Small edits to a minibinder for the acetolactate synthase small subunit

The target is the acetolactate synthase small subunit from the PVC group of bacteria, and the binder is a 79-residue minibinder.

Target sequence: MKSMKHIINCLVENQPGVLARIVGLISGRGYNIETLNVGPTEDPTVSKMTIVVPGDSHVIEQVTHQLSKQIDVIEVVNMTNRRHLDRELILVRVATESHNARAEIVDLAALFRGHVVSVQEDSVTIQMVGNQETVADFLCLMKPYSIVDISRTGVIAVGREAPGASAAKG

Starting binder sequence: DFIEILEVFKEFFIEKYGKDPSKLKFFLELAKYIKRKLEEDEDEEDLKFLFEAFLKIMAYRLSTKDKKELNKLLEEALQ

Here is the predicted structure of the unmutated complex.
Amino acid sequence: MKSMKHIINCLVENQPGVLARIVGLISGRGYNIETLNVGPTEDPTVSKMTIVVPGDSHVIEQVTHQLSKQIDVIEVVNMTNRRHLDRELILVRVATESHNARAEIVDLAALFRGHVVSVQEDSVTIQMVGNQETVADFLCLMKPYSIVDISRTGVIAVGREAPGASAAKG
Amino acid sequence: DFIEILEVFKEFFIEKYGKDPSKLKFFLELAKYIKRKLEEDEDEEDLKFLFEAFLKIMAYRLSTKDKKELNKLLEEALQ
Repeated sequence: MKSMKHIINCLVENQPGVLARIVGLISGRGYNIETLNVGPTEDPTVSKMTIVVPGDSHVIEQVTHQLSKQIDVIEVVNMTNRRHLDRELILVRVATESHNARAEIVDLAALFRGHVVSVQEDSVTIQMVGNQETVADFLCLMKPYSIVDISRTGVIAVGREAPGASAAKG
Repeated sequence: DFIEILEVFKEFFIEKYGKDPSKLKFFLELAKYIKRKLEEDEDEEDLKFLFEAFLKIMAYRLSTKDKKELNKLLEEALQ
């Protein structure tokens, strides 16, 4: 079976050192972290981490199991096998070597519902928000152009299940 | 319908640019993205936007002769 990327949501208490402990756990066991995003929930004492880990189902079971055992971890959910929405914000600065190149880049960005957020003499900066597949498609189509700089948040995810239908722990 | 139009575009580009792998790859990847979005999106206004943007991007790489030929093929396919 082909290896997959897994999206894991991890609710954690906002305490000093929690992020370092979570990252250290995953890295120390040799798992690869492809992306990581962290931010507070509506409860400022609780943060949500969204972690993308490549691997088979055994790897992900092990990662989620180890995370759920941590004292600061409130909940661990493997989002990949659940109904969810995922989004990532990227900022991409692209060289515009000609008026034709600029026009093409702007129109390509519009196709992906992106926005030009900055214009320079020799480049444009595009803001784009999309799911993992859309972001990958956009960047693939940008290969003919010269990307000068790129910054990505990493994907975040939320469930689409009714309240009270949350996944069982571990 | 939009899917049928995309297939006309794909056949046209394969014939015209089959010996230029990088240019053909760009067109095929763009068409693949558009097809996926057309199949996923139910909003008529969104579908029109996506397809109009696709046509505009494709036009950058078409000569006047190619545009005329493609328009003729599209008219025949949509009848």

The structures here are computed models, and every statement about binding rests on computed interface scores, not on laboratory measurements.

The first step combined L30W + Y33N + I57L. In the starting design, Leu30 and Tyr33 sit on the binder's second helix, where Leu30 packed on the target's Leu141 and Tyr33 covered Leu111, Phe112 and Asp137. Ile57, on the third helix, packed on the target's Asp107, Leu108 and Leu111. Under the triple variant, interaction with the target was predicted to be disfavoured, so the starting design remained the best design so far. The model did not settle on a reliable pose, so the new contacts are unknown. One likely factor is that asparagine is smaller and more polar than tyrosine and has no ring to lay against Leu111 and Phe112.

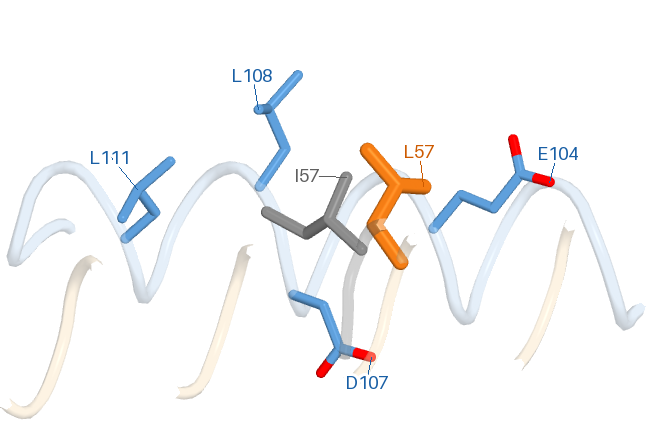
I57L, with the old side chain in gray and the new one in orange, laid onto the earlier design's pose beside the target's Glu104, Asp107, Leu108 and Leu111 in blue. The close-ups each come from a single predicted structure, whose polar contacts are dashed; the text follows the consensus of the predictions, so the two can differ.

The next step took three third-helix positions together: F49L + K56Y + Y60M. Phe49 packed on the target's Ala110 and Arg113. Lys56 formed a salt bridge with Asp107, and Tyr60 packed on Ala103, Glu104 and Asp107 while hydrogen bonding to Asp107 and to the backbone of Ala103. Engineered into the best design so far, these edits were predicted to loosen binding, and they were dropped. Again no dependable pose emerged. Tyrosine has no positive charge to offer Asp107, which probably hurt.

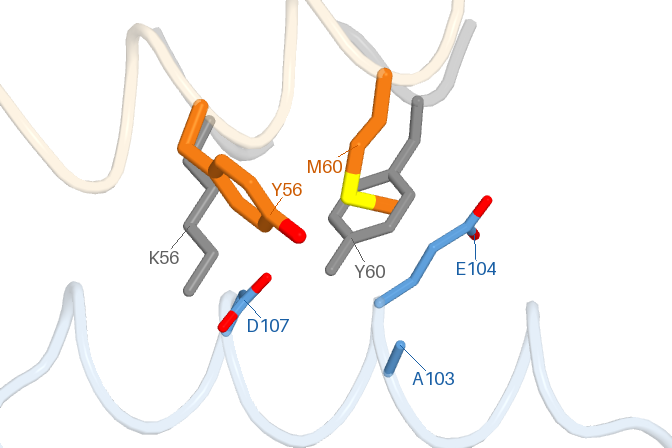
Y60M and K56Y laid onto the earlier design's pose, near the target's Ala103, Glu104 and Asp107.

Step three was L30N + Y33E + F49Y, replacing the same Leu30 contact with Leu141, the Tyr33 contacts with Leu111, Phe112 and Asp137, and the Phe49 contacts with Ala110 and Arg113. Predicted affinity following the edits turned out much lower, and the best design so far stayed in place. The pose was unreliable here too. A plausible reason is that Glu33 brings a negative charge to a spot that had touched the target's Asp137.

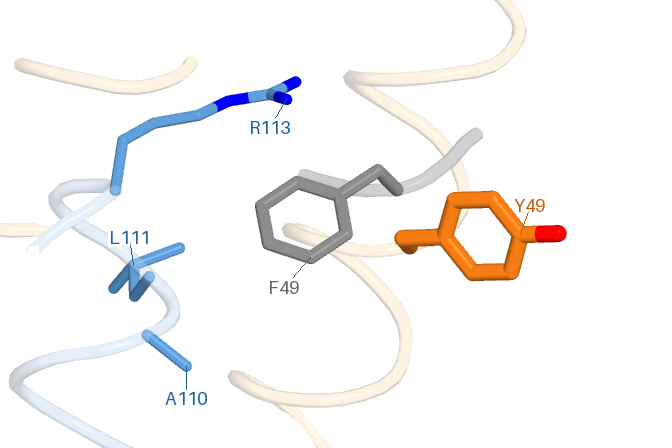
F49Y laid onto the earlier design's pose, near the target's Ala110, Leu111 and Arg113.

Step four tried F26M + I57A + R61L. Phe26, on the second helix, packed on the target's Leu141 and Pro144. Ile57 packed on Asp107, Leu108 and Leu111, and Arg61 held a salt bridge with Glu104 and a hydrogen bond to Tyr145. Under this variant, interaction with the target was predicted to be disfavoured, and the edits were not kept. The new contacts could not be modelled with confidence. Leucine cannot replace arginine's charge opposite Glu104, and alanine offers less surface than isoleucine; either may have contributed.

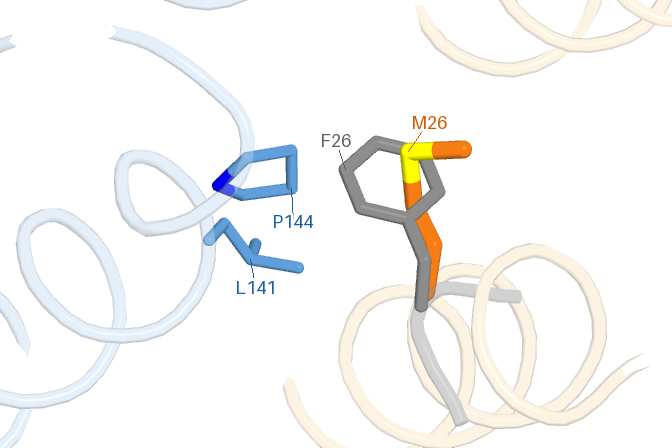
F26M laid onto the earlier design's pose, near the target's Leu141 and Pro144.

Step five was Y33F + R36Y + Y60E. Tyr33 and Tyr60 had the contacts already described, while Arg36, on the second helix, packed on the target's Glu133 and formed salt bridges with Glu133 and Asp137. Engineered into the best design so far, the edits were predicted to roughly preserve binding, which was not enough to replace it. Phe33 now packed on Phe112, Asp137 and Leu141, but Tyr36 only grazed Glu133 and Asp137, and Glu60 put a like charge near Asp107. Elsewhere, Lys37 gained a salt bridge with Glu133 and Phe26 moved from Leu141 to Glu104 and Leu108. Such gains may have offset the losses, though the contacts do not prove it.

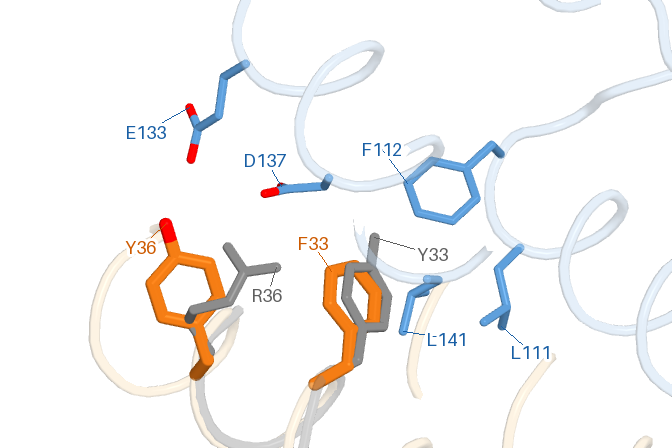
Y33F and R36Y, with the old binder laid onto the new pose, near the target's Leu111, Phe112, Glu133, Asp137 and Leu141.

Step six combined Y17R + E29P + K37E. Tyr17, on the first helix, had no steady contact with the target. Glu29 packed on Cys140, and Lys37 just brushed Thr134; both are on the second helix. Predicted affinity following the edits turned out far higher, and all three were carried into a new best design so far. Pro29 packed on the target's Asp137, Cys140 and Leu141, Glu37 came near Arg113, and the unchanged Lys32 gained a salt bridge with Asp137. Arg17 still touched nothing steadily. Removing a negative charge beside Asp137 may have helped, but the three edits were never separated.

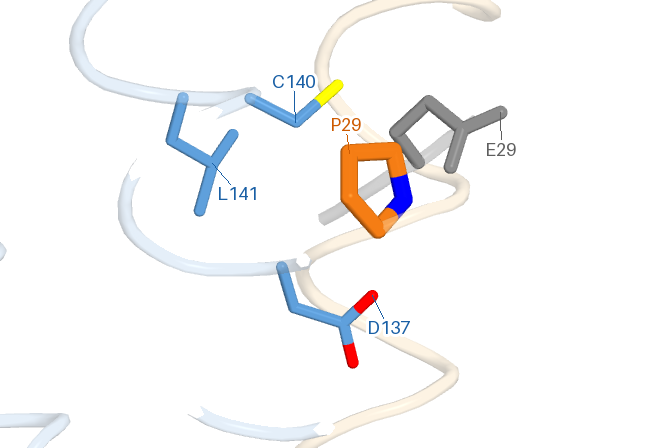
E29P near the target's Asp137, Cys140 and Leu141.

Step seven was L30M + I57K + Y60H. In the updated design Leu30 packed on the target's Leu111 and Leu141, Ile57 on Asp107, Leu108 and Leu111, and Tyr60 on Ala103, Glu104 and Asp107, with a hydrogen bond to Asp107. Under this variant, interaction was predicted to be strongly disfavoured, and the previous design was retained. No trustworthy pose was found. Lysine's charge is a poor match for Leu108 and Leu111, a likely part of the trouble.

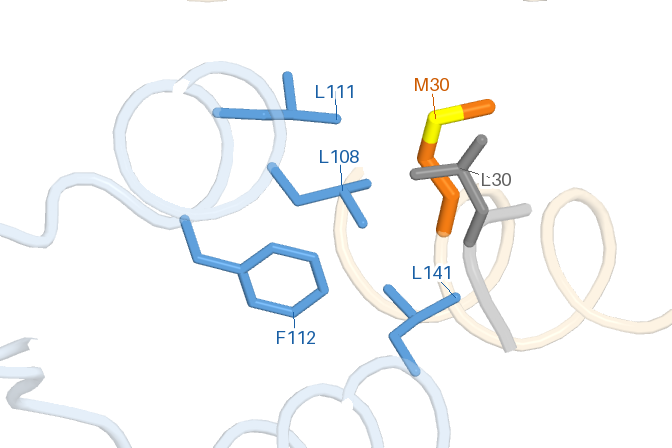
L30M near the target's Leu108, Leu111, Phe112 and Leu141.

Step eight brought E37Y + Y60H + R61K. Glu37 lightly touched the target's Arg113, Tyr60 had the contacts just given, and Arg61 paired with Glu104 and hydrogen bonded to Tyr145. Engineered into the best design so far, the edits were predicted to loosen binding greatly, and none was adopted. Yet Tyr37 hydrogen bonded to Arg113, His60 kept its hydrogen bond to Asp107, and Lys61 kept the salt bridge with Glu104, losing only the link to Tyr145. The loss of Glu37's negative charge near Arg113 may matter, but these contacts do not account for so large a drop.

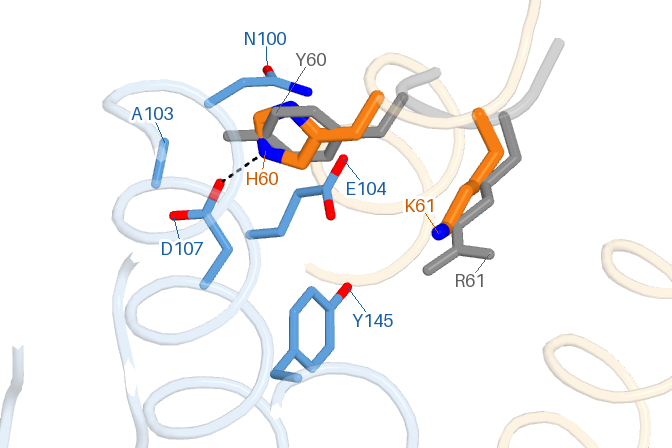
Y60H and R61K near the target's Asn100, Ala103, Glu104, Asp107 and Tyr145.

Step nine was I34L + E37D + F49W. Ile34, on the second helix, grazed the target's Leu111, Glu37 grazed Arg113, and Phe49 packed on Ala110, Leu111 and Arg113. Predicted affinity following the edits turned out much lower, leaving the best design so far unchanged. The pose was too uncertain to read contacts from. Tryptophan is bulkier than phenylalanine and may not fit at position 49.

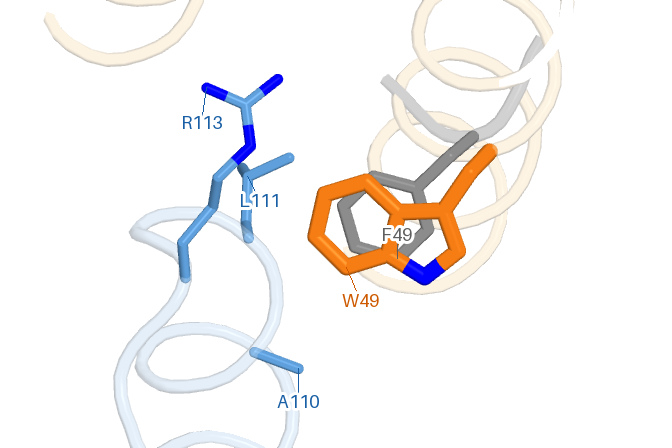
F49W near the target's Ala110, Leu111 and Arg113.

Step ten was F49H + L50M + Y60F. Phe49 and Tyr60 had the contacts above, and Leu50, also on the third helix, lightly touched the target's Leu111 and Arg113. Under this variant, interaction with the target was predicted to be disfavoured, so the edits were set aside. Met50 packed on Leu111, but His49 lost steady contact and Phe60 only skimmed Asp107. Phenylalanine lacks the hydroxyl of tyrosine, so its side chain cannot hydrogen bond to Asp107, a probable cost.

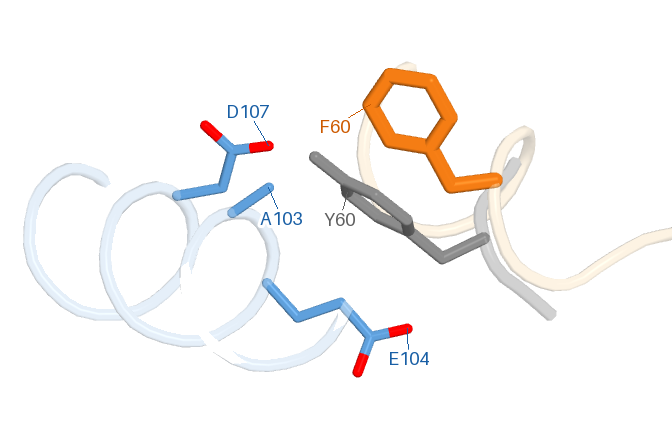
Y60F near the target's Ala103, Glu104 and Asp107.

Step eleven made three conservative swaps: K32R + E42D + I57V. Lys32, on the second helix, packed on and formed a salt bridge with the target's Asp137. Glu42, in a loop, had no steady contact, and Ile57 packed on Asp107, Leu108 and Leu111. Engineered into the best design so far, the edits were predicted to tighten binding, and the triple variant took over as the best. Arg32 and Val57 kept the same contacts as their predecessors, and Asp42 still made none. The contacts therefore do not explain the gain.

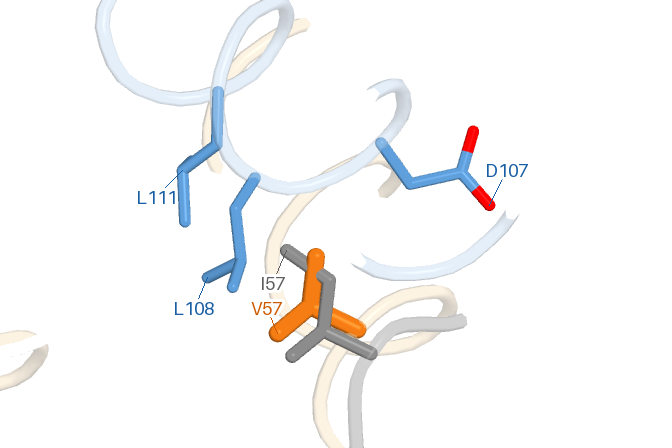
I57V near the target's Asp107, Leu108 and Leu111.

Step twelve was I34M + F54L + Y60H. Ile34 now had no steady contact, Phe54 on the third helix grazed the target's Leu111, and Tyr60 still packed on Ala103, Glu104 and Asp107 and hydrogen bonded to Asp107. Predicted affinity following the edits turned out much lower, and they were discarded. Met34 grazed Leu111, Leu54 packed on it, and His60 reproduced the tyrosine's contacts. However, the unchanged Lys56 lost its salt bridge with Asp107, which may explain part of the drop.

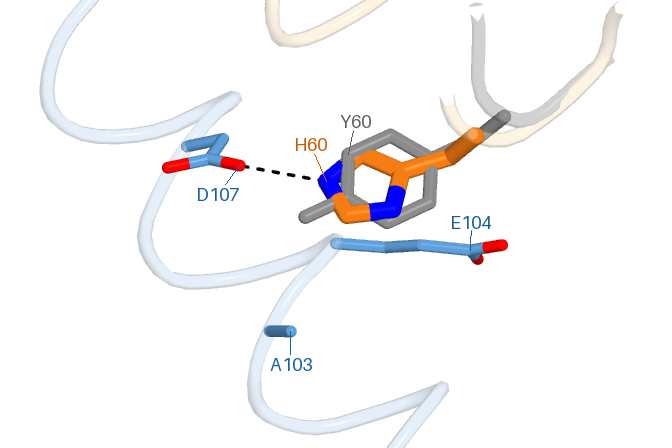
Y60H near the target's Ala103, Glu104 and Asp107.

Step thirteen was F49E + M58L + Y60H. Phe49 packed on the target's Leu111 and Arg113, Met58 on the third helix touched nothing steadily, and Tyr60 was as before. Under this variant, interaction with the target was predicted to be disfavoured, and the best design so far was kept. His60 again matched the tyrosine's contacts and Leu58 made none, but Glu49 lost its hold on the target. A charged glutamate is a poor substitute for phenylalanine against Leu111, the likeliest weakness.

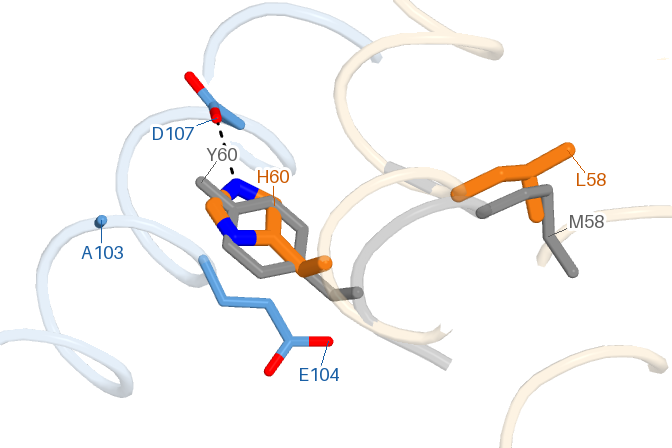
Y60H and M58L near the target's Ala103, Glu104 and Asp107.

Step fourteen was A53K + F54L + R61K. Ala53, on the third helix, packed on the target's Leu111, Phe54 grazed the same residue, and Arg61 bound Glu104 and Tyr145. Engineered into the best design so far, the edits were predicted to loosen binding greatly, and they went no further. Lys53 packed on Ala110 and Leu111, and Leu54 on Leu111, but Lys61 made no steady contact. Losing the salt bridge with Glu104 probably contributed.

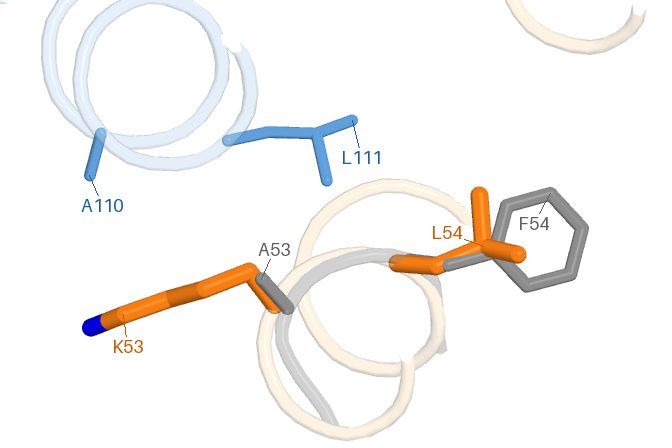
A53K and F54L near the target's Ala110 and Leu111.

Step fifteen was F49Y + K56R + Y60L, replacing Phe49's packing on the target's Leu111 and Arg113, Lys56's salt bridge with Asp107, and Tyr60's packing and hydrogen bond. Predicted affinity following the edits turned out much lower, and the best design so far held. Arg56 kept the salt bridge, but Tyr49 only brushed Ala110, and Leu60 packed on Glu104 and Asp107 without a hydrogen bond. Leucine's side chain has no polar group to make one, a likely part of the loss.

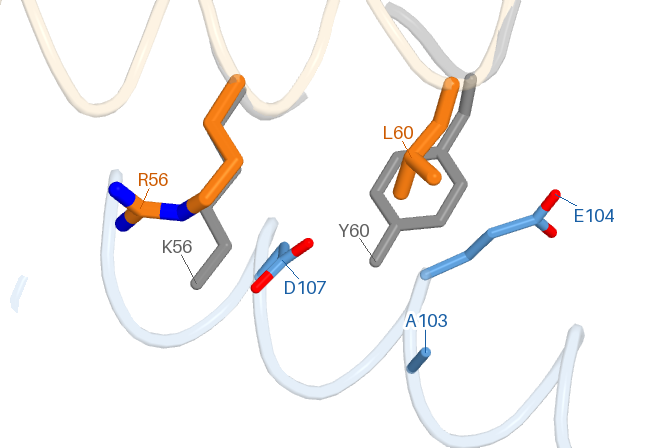
Y60L and K56R near the target's Ala103, Glu104 and Asp107.

Step sixteen was F26I + F49L + K56R. Phe26 packed on the target's Leu108 and Leu141, while Phe49 and Lys56 had the contacts just described. Under this variant, interaction with the target was predicted to be strongly disfavoured, and the edits were rejected. Ile26 kept Leu141 but lost Leu108, Leu49 lost steady contact, and Arg56 merely grazed Asp107. Isoleucine and leucine are smaller than phenylalanine and lack its ring, which may explain the thinner packing.

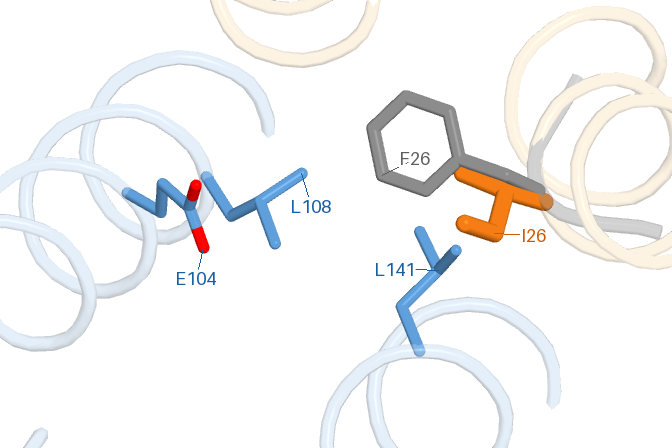
F26I near the target's Glu104, Leu108 and Leu141.

The overall best was the design from step eleven, which carries Y17R, E29P, K32R, K37E, E42D and I57V and is predicted to bind far better than the start.

Final binder sequence: DFIEILEVFKEFFIEKRGKDPSKLKFFLPLARYIKRELEEDDDEEDLKFLFEAFLKVMAYRLSTKDKKELNKLLEEALQ

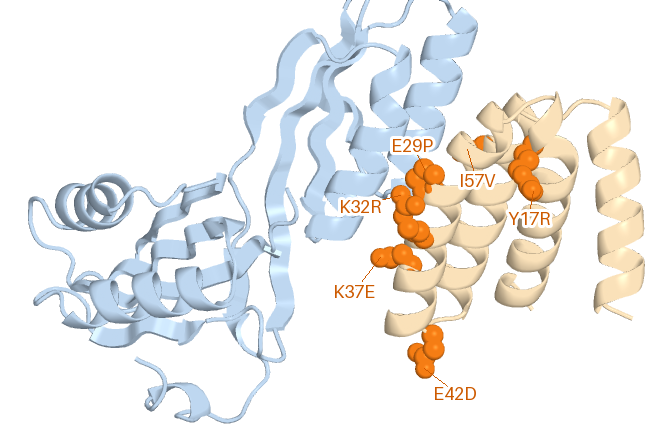
The whole final complex, with the target in pale blue, the binder in pale orange, and the side chains that differ from the start as orange spheres.

What does this target want from a binder? The predictions favor greasy side chains over the target's Leu108, Leu111, Phe112 and Leu141. Phe26, Leu30 and Phe49 fill that role, and no replacement tried at any of them improved the design. Phe49 was tested most widely: leucine, tyrosine, tryptophan, histidine and glutamate all appeared only in weaker variants. At position 57, valine came with a gain, while leucine, alanine and lysine came with losses.

Around that patch, charge should complement the target. Lys56 faces Asp107, Arg61 faces Glu104, and Arg32 faces Asp137, while Glu37 and Asp46 pair with Arg113. Keeping the charge was not always enough: K56R and R61K appeared only in weaker variants. Arg36 pairs with Glu133 and Asp137, but a variant without it roughly held its own, so its importance is less certain. Tyr60 combines packing with a hydrogen bond to Asp107, and none of its replacements brought an improvement, even when histidine kept those contacts.

The predictions advise against polar or charged residues on the greasy patch, and against giving up charges that pair with the target. Proline at position 29 looks promising, but it was tested only alongside other edits. Since every step changed three residues at once, these are lessons about combinations, and testing the edits singly would show which ones matter.